# Nanobody variants against an Actinomycetaceae histidine kinase

The target is a histidine kinase from Actinomycetaceae, possibly a single domain of it.

Target sequence: MAWWTDPDNAATPPVTMDRVAAWLERIGWEYERRRGGDYDEIHTGAGRTQLLIEIPNPRLLSVRGRETYGTGHGPGAQERVAAAATQVNESCWVPSLFALPSQGDATTVATRALVNIEAGANDEQLHDYLGLMTTTTVERFKALRELLGIDDEEEAG

Starting nanobody, numbered sequentially along the chain: QVQLVESGGGLVQAGGSLRLSCAASGSIFDGYRMGWYRQAPGKQRDFLAVIGIFGNTKYADSVKGRFTISRDNAKNTAYLQMNSLKVEDTAVYYCAAIRLGPRKKTYWGQGTQVTVSS

Predicted complex (target, then binder):
């Protein structure tokens, strides 16, 4: 009997934002949820890294990371940030960093991690998806900050 | 680093109104939950109002209907509109910026004095 026809295989229920929220609650992460748009959004974070978790359609679970750096970077900051992001990307698998166009004297760098969820996920699989996507995102920004000489000190207080 | 500066405090007659402002500097404002607290002499710091990243608000029962919190992310500023002020509202008012996630971090302003006279 082929393993995918075995009736004893564990069920993989649909991945929903309610289950994502329950996961965050279980691991003790504070978050905010926005309902009523085209789809629900969850905003949370880890240190300086802002995380936005979305299910924009039934096929995709998305974790977007974002950090913004102000005028403390001086002239040419956009180019230096983009170069540093490229350097981090060269040593990593996923997710990649990308610098957004400057907004005044601020530079934003973003990531996006995606997982196909059309087949659903049990709770262990969902934990692994979300854990990996959030952890690798935070690690990419930590590597970026190290190259840019940016301190993590705001967590110390 | 986030730094917060409150303004708009002062002396006001009972029944009057004040608008407090909290300007943030140093980092992105729209990623923070913003709150207002107050502390009267000899008392603990009391929660008044909070506005989330998506704009949802929550108020302490003692100020519901009289106080309104708002935010303007383009100006990196949060506001507390205080109407129908009472002598009991006399306190130092503090702005807070709150980062979410597994290690919540709260940044506090220096405070601004509000005194309500009868």
């Amino acid at each position: 009997m082929a393993w995918w026809t075995d009736p004893d295989n564990a069920a993989t229920p649909p991945v929903t934002m309610d289950r994502v929220a329950a996961w965050l609650e279980r691991i003790g992460w504070e978050y905010e949820r926005r309902r009523g748009g085209d789809y629900d959004e969850i905003h949370t974070g880890a240190g300086r890294t802002q995380l936005l978790i979305e299910i924009p359609n039934p096929r995709l679970l998305s974790v977007r990371g974002r950090e913004t750096y102000g005028t403390g970077h001086g002239p040419g900051a956009q180019e230096r940030v983009a170069a540093a992001a490229t350097q981090v990307n060269e040593s990593c698998w996923v997710p990649s960093l990308f610098a957004l166009p400057s907004q005044g004297d601020a530079t934003t760098v973003a990531t996006r991690a995606l997982v196909n969820i059309e087949a659903g996920a049990n709770d262990e699989q969902l934990h692994d998806y979300l854990g990996l996507m959030t952890t690798t995102t935070v690690e990419r920004f930590k590597a970026l900050r190290e190259l840019l000489g940016i301190d993590d000190e705001e967590e110390a207080g | 680093q986030v730094q917060l500066v409150e303004s708009g405090g002062g002396l006001v007659q009972a029944g009057g109104s004040l608008r407090l402002s909290c300007a943030a500097s140093g980092s992105i404002f729209d990623g923070y939950r913003m709150g207002w607290y107050r502390q009267a002499p000899g008392k603990q710091r009391d929660f008044l109002a909070v506005i989330g990243i998506f704009g949802n608000t929550k108020y302490a029962d003692s100020v519901k209907g009289r106080f309104t919190i708002s935010r303007d992310n383009a100006k990196n500023t949060a506001y507390l509109q205080m109407n129908s002020l009472k002598v009991e509202d006399t306190a130092v008012y503090y702005c807070a910026a709150i980062r979410l996630g597994p290690r919540k971090k709260t940044y506090w302003g220096q405070g601004t004095q509000v005194t309500v006279s009868s």

All structures and binding changes here are computed predictions, not experimental observations.

## Gly101 to Tyr

Does replacing the binder's Gly101 with Tyr weaken its hold on the target?

Result: Yes, the predicted hold is weaker. Gly101, in CDR3, forms a backbone-to-backbone hydrogen bond with target Glu30. With Tyr, no reliable pose emerges, perhaps because this close approach leaves little room for a ring. The starting design remains the incumbent, the best so far.

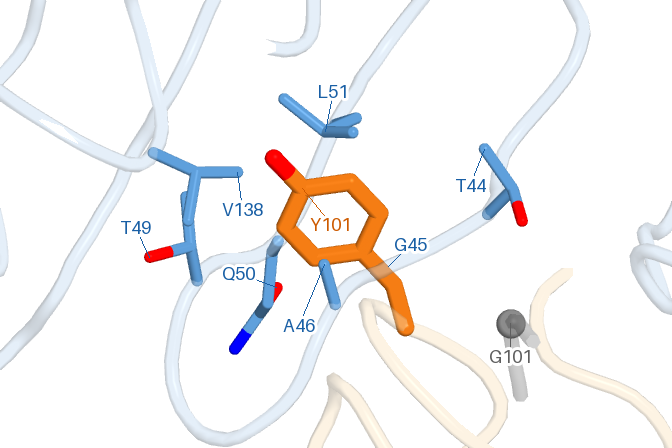
Gly101 to Tyr, overlaid on the earlier pose near target Thr44, Gly45 and Ala46, with the old residue gray, the new orange and the target blue. Throughout, dashed lines are the polar contacts of just the one model drawn; the text counts only contacts that most of the models share.

## Gly101 to Lys, Arg103 to Tyr

Is binding preserved, improved or reduced after these two CDR3 replacements?

Result: Reduced, in the prediction. Arg103 only grazes target Glu155, whereas Gly101 bonds to the target backbone. The variant has no dependable pose and is dropped. Losing glycine is a plausible cause, but the two effects cannot be separated.

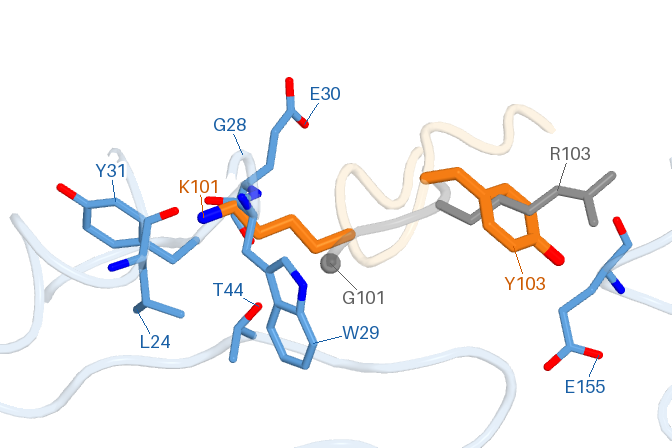
Gly101 to Lys and Arg103 to Tyr, overlaid on the earlier pose near target Trp29, Glu30 and Glu155.

## Ser27 to Tyr, Phe54 to Tyr

Would the nanobody bind better or worse with these two tyrosines?

Result: Better, the model predicts. In CDR1, Ser27 has no stable contact, while Tyr27 lies against target Thr68, Tyr69, Gly70 and Ala106 and hydrogen-bonds to target Asp105. In CDR2, Tyr54 keeps phenylalanine's contacts with target Glu32, Arg33, Arg34 and His43, and adds packing and a hydrogen bond with target Glu41.

A ring tipped with a hydroxyl seems to suit both partly polar surfaces, though either replacement could supply most of the gain. This variant becomes the incumbent.

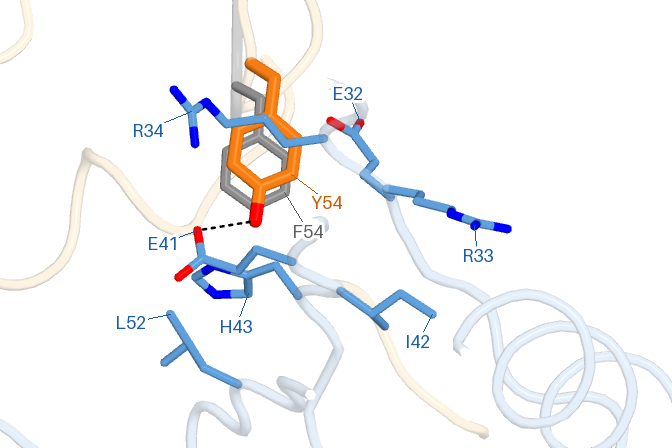
Phe54 to Tyr beside target Glu32, Arg34, Glu41 and His43.

## Asp30 to Glu, Gly101 to Asp

Should this variant be considered a downgrade from the incumbent?

Result: Yes, a large predicted downgrade. The incumbent's Asp30 lightly brushes target His43, Gln50 and Arg66, but the variant cannot be placed with confidence. Asp101 may both crowd the backbone contact and repel target Glu30. The effect of lengthening the binder's residue 30 is unresolved.

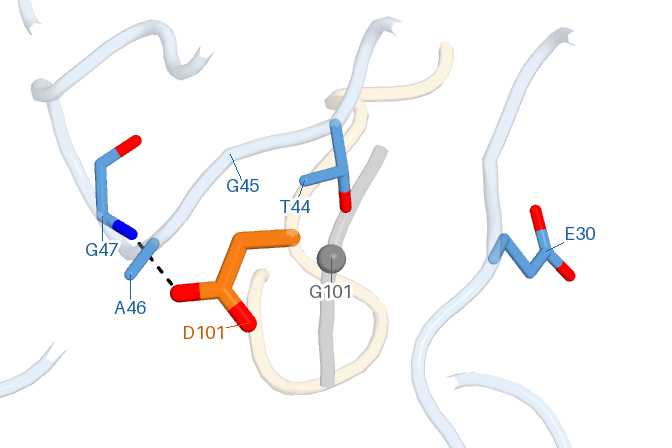
Gly101 to Asp near target Glu30, Thr44 and Gly45.

## Arg33 to Met, Leu100 to Phe

Is this pair of replacements bad news for binding?

Result: Yes, predicted binding suffers badly. The binder's Arg33, in CDR1, forms salt bridges with target Glu30 and Glu32, which neutral Met cannot do. Leu100, in CDR3, rests against target Glu30, Tyr31, Glu32, His43 and Thr44, where a rigid ring may fit poorly. Either could explain why no trustworthy pose is found.

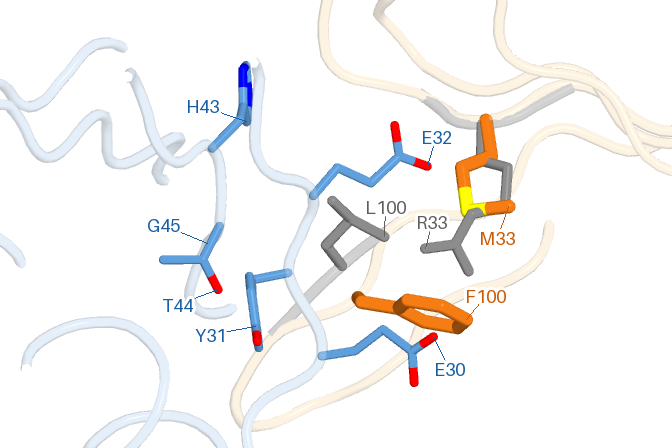
Arg33 to Met and Leu100 to Phe, overlaid on the earlier pose near target Glu30, Glu32 and Thr44.

## Gly31 to Pro, Ile53 to Phe

Do these replacements in CDR1 and CDR2 damage the interface?

Result: Yes, binding is expected to suffer greatly. The binder's Gly31 just reaches target His43 and Gln50. Its Ile53 makes a backbone hydrogen bond to target Glu32 and nestles against that residue and His43. The variant's pose is uncertain: proline may distort CDR1, and Phe may be too bulky.

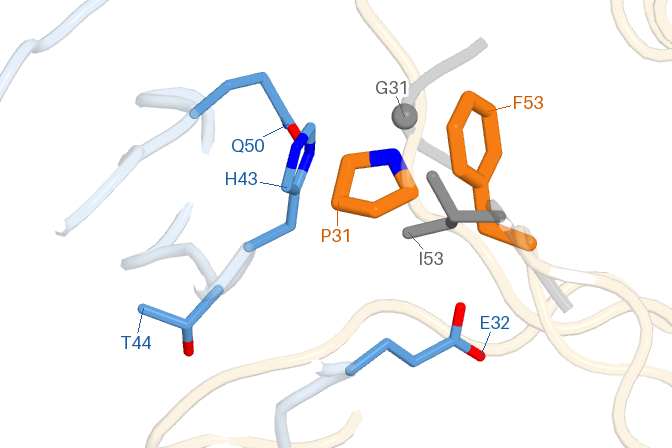
Gly31 to Pro and Ile53 to Phe near target Glu32, His43 and Gln50.

## Gly101 to Leu

Does this replacement loosen the binder's grip?

Result: Yes, the modelled grip is far weaker. No reliable pose remains to show the backbone bond to target Glu30. Since Leu and Tyr each hurt alone, the position probably needs glycine's small size or its unusual backbone freedom.

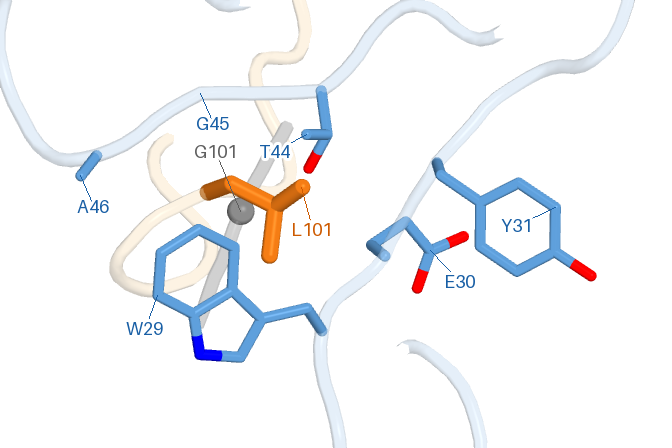
Gly101 to Leu, overlaid on the earlier pose near target Trp29, Glu30 and Thr44.

## Ile53 to Ser, Lys104 to Arg

Do these replacements preserve, improve or reduce binding?

Result: They reduce predicted binding sharply. Lys104, in CDR3, makes only glancing contact with target Glu30, and Arg keeps its charge. Ser53 gives up most of the side chain that meets target Glu32 and His43. That is the likelier reason the pose becomes unreliable, though it is not tested alone.

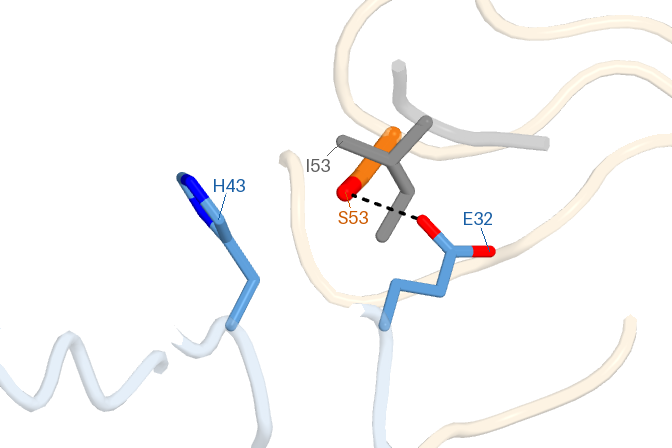
Ile53 to Ser beside target Glu32 and His43.

## Ile53 to Pro, Pro102 to Phe

Would the nanobody bind better or worse after this pair?

Result: Much worse, by prediction. Proline at 53 lacks a backbone NH and could disrupt the bond to target Glu32. Meanwhile, Phe removes the compact CDR3 proline that sits against target Trp29 and Ala46. With no convincing pose, neither effect can be singled out.

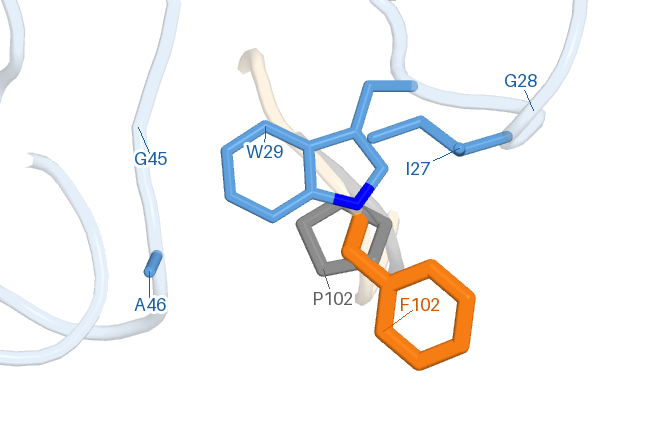
Pro102 to Phe near target Trp29, Gly45 and Ala46.

## Tyr27 to Ser, Ile53 to Phe

Is this variant a step down from the incumbent?

Result: Yes, a predicted step down. Ser27 loses tyrosine's packing and its hydrogen bond to target Asp105. Phe53 still meets target His43 but loses both the packing and the backbone bond with target Glu32, and Tyr54 no longer rests on target Glu41.

The binder's Arg33 gains a hydrogen bond to the backbone of target Tyr31, and Lys104 settles against target Glu30. These gains apparently do not cover the losses, so the incumbent stands.

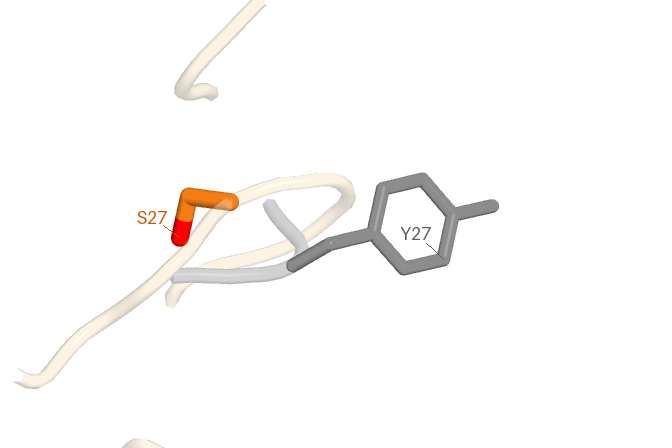
Tyr27 to Ser, with the old binder overlaid on the new pose and no target residue near enough to draw.

## Arg99 to Glu, Leu100 to Met

Are these neighboring CDR3 replacements bad news for binding?

Result: No, predicted binding rises. Arg99 forms a salt bridge with target Glu153; Glu99 instead touches target Gly47 and hydrogen-bonds to its backbone. Met100 keeps leucine's contacts with target Glu30, Tyr31 and Thr44, but not Glu32 or His43.

Flexible Met may fit more comfortably, or the bond to Gly47 may help, but the contacts do not settle it. Both replacements pass into the new incumbent.

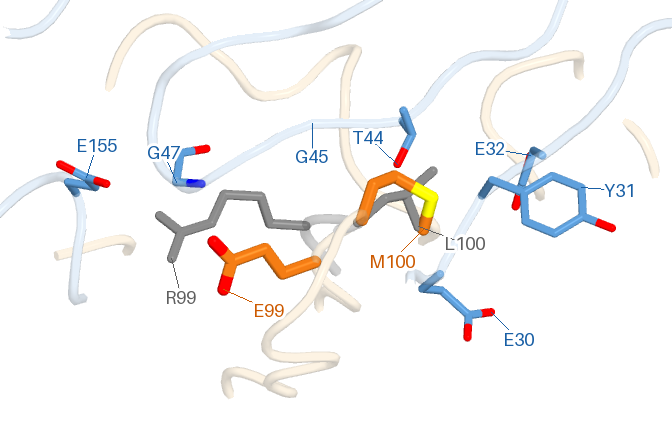
Arg99 to Glu and Leu100 to Met near target Glu30, Tyr31, Thr44 and Gly47.

## Ile53 to Lys, Gly101 to Pro

Does this combination harm the interface?

Result: Yes, the model expects severe harm. The incumbent's Ile53 and Gly101 hydrogen-bond through their backbones to target Glu32 and Glu30, and the variant has no secure pose. Lys might complement these acids, but it sacrifices isoleucine's branched shape, while Pro restricts the backbone where glycine leaves it free.

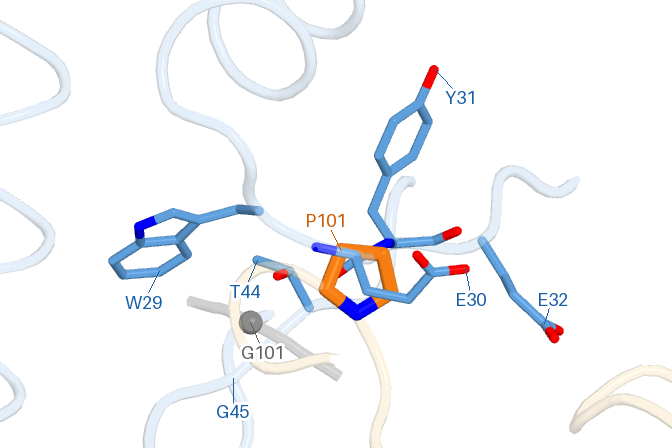
Gly101 to Pro, overlaid on the earlier pose near target Trp29, Glu30 and Tyr31.

## Tyr27 to Asn, Gly31 to Ser

Do these CDR1 replacements reduce the binder's hold?

Result: Yes, the computed hold drops steeply. Asn27 only skims target Thr68, leaving the rest of tyrosine's patch uncovered. Ser31 turns a faint contact with target Gln50 into packing and a hydrogen bond, but Tyr54 loses its packing on target Glu41. Both variants that remove Tyr27 fare worse, suggesting that its ring matters, although each carries a second replacement.

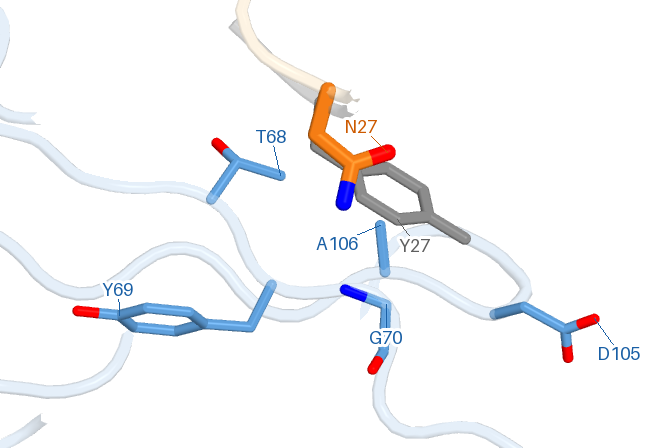
Tyr27 to Asn beside target Thr68, Tyr69, Gly70, Asp105 and Ala106.

## Lys105 to Leu

Is binding preserved, improved or reduced by this CDR3 replacement?

Result: Improved, according to the model. Neither Lys nor Leu at the binder's position 105 touches the target consistently, and Glu99 loses its hydrogen bond to target Gly47. The contacts do not explain the gain. This variant becomes the incumbent.

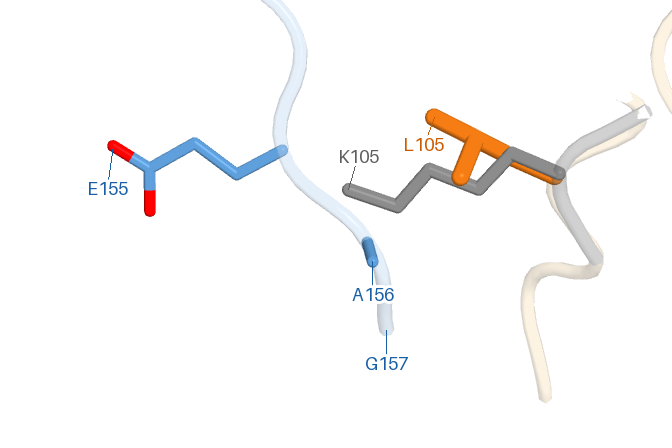
Lys105 to Leu near target Glu155, Ala156 and Gly157.

## Gly52 to Ala, Gly101 to Pro

Would the nanobody bind better or worse with these two glycines replaced?

Result: Far worse, the prediction says. Gly52, in CDR2, has only marginal contact with target Glu32, while Gly101 supplies the backbone bond to target Glu30. As with every replacement of Gly101, no reliable pose is found, so little can be concluded about Ala52.

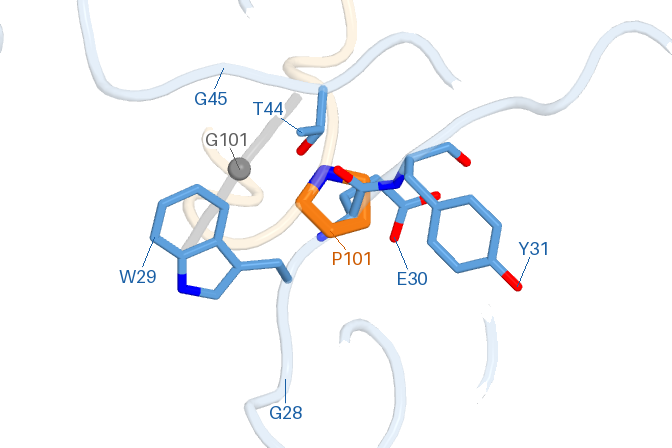
Gly101 to Pro, overlaid on the earlier pose near target Trp29, Glu30 and Thr44.

## The best design and what the target favors

The best design carries Ser27 to Tyr, Phe54 to Tyr, Arg99 to Glu, Leu100 to Met and Lys105 to Leu. Its interface is modelled with confidence, and its predicted binding is far better than that of the start.

Final sequence: QVQLVESGGGLVQAGGSLRLSCAASGYIFDGYRMGWYRQAPGKQRDFLAVIGIYGNTKYADSVKGRFTISRDNAKNTAYLQMNSLKVEDTAVYYCAAIEMGPRKLTYWGQGTQVTVSS

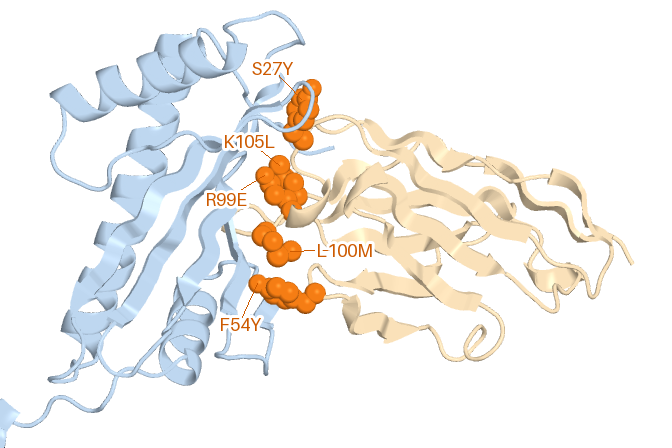
The final complex, with the target pale blue, the binder pale orange and the side chains that differ from the start as orange spheres.

The predictions favor a binder that closely follows the target from Trp29 to Arg34. Gly101 and Ile53 provide backbone hydrogen bonds to target Glu30 and Glu32, and the binder's positively charged Arg33 pairs with both acids. Compact Pro102 meets target Trp29, while flexible, nonpolar Met100 covers target Glu30, Tyr31 and Thr44.

Tyrosine is favored at two further sites, where it can both pack and hydrogen-bond: position 27 by target Thr68 to Gly70 and Asp105, and position 54 by target Glu41 and His43. The binder's Asp30 adds a salt bridge to target Arg66, and both it and the backbone of Gly31 hydrogen-bond to target Gln50. Glu99 and Leu105 are retained without a clear contact to explain them.

The predictions argue most firmly against replacing Gly101. They also discourage replacing Ile53, shrinking Tyr27 or neutralizing the binder's Arg33, although those lessons come only from paired replacements.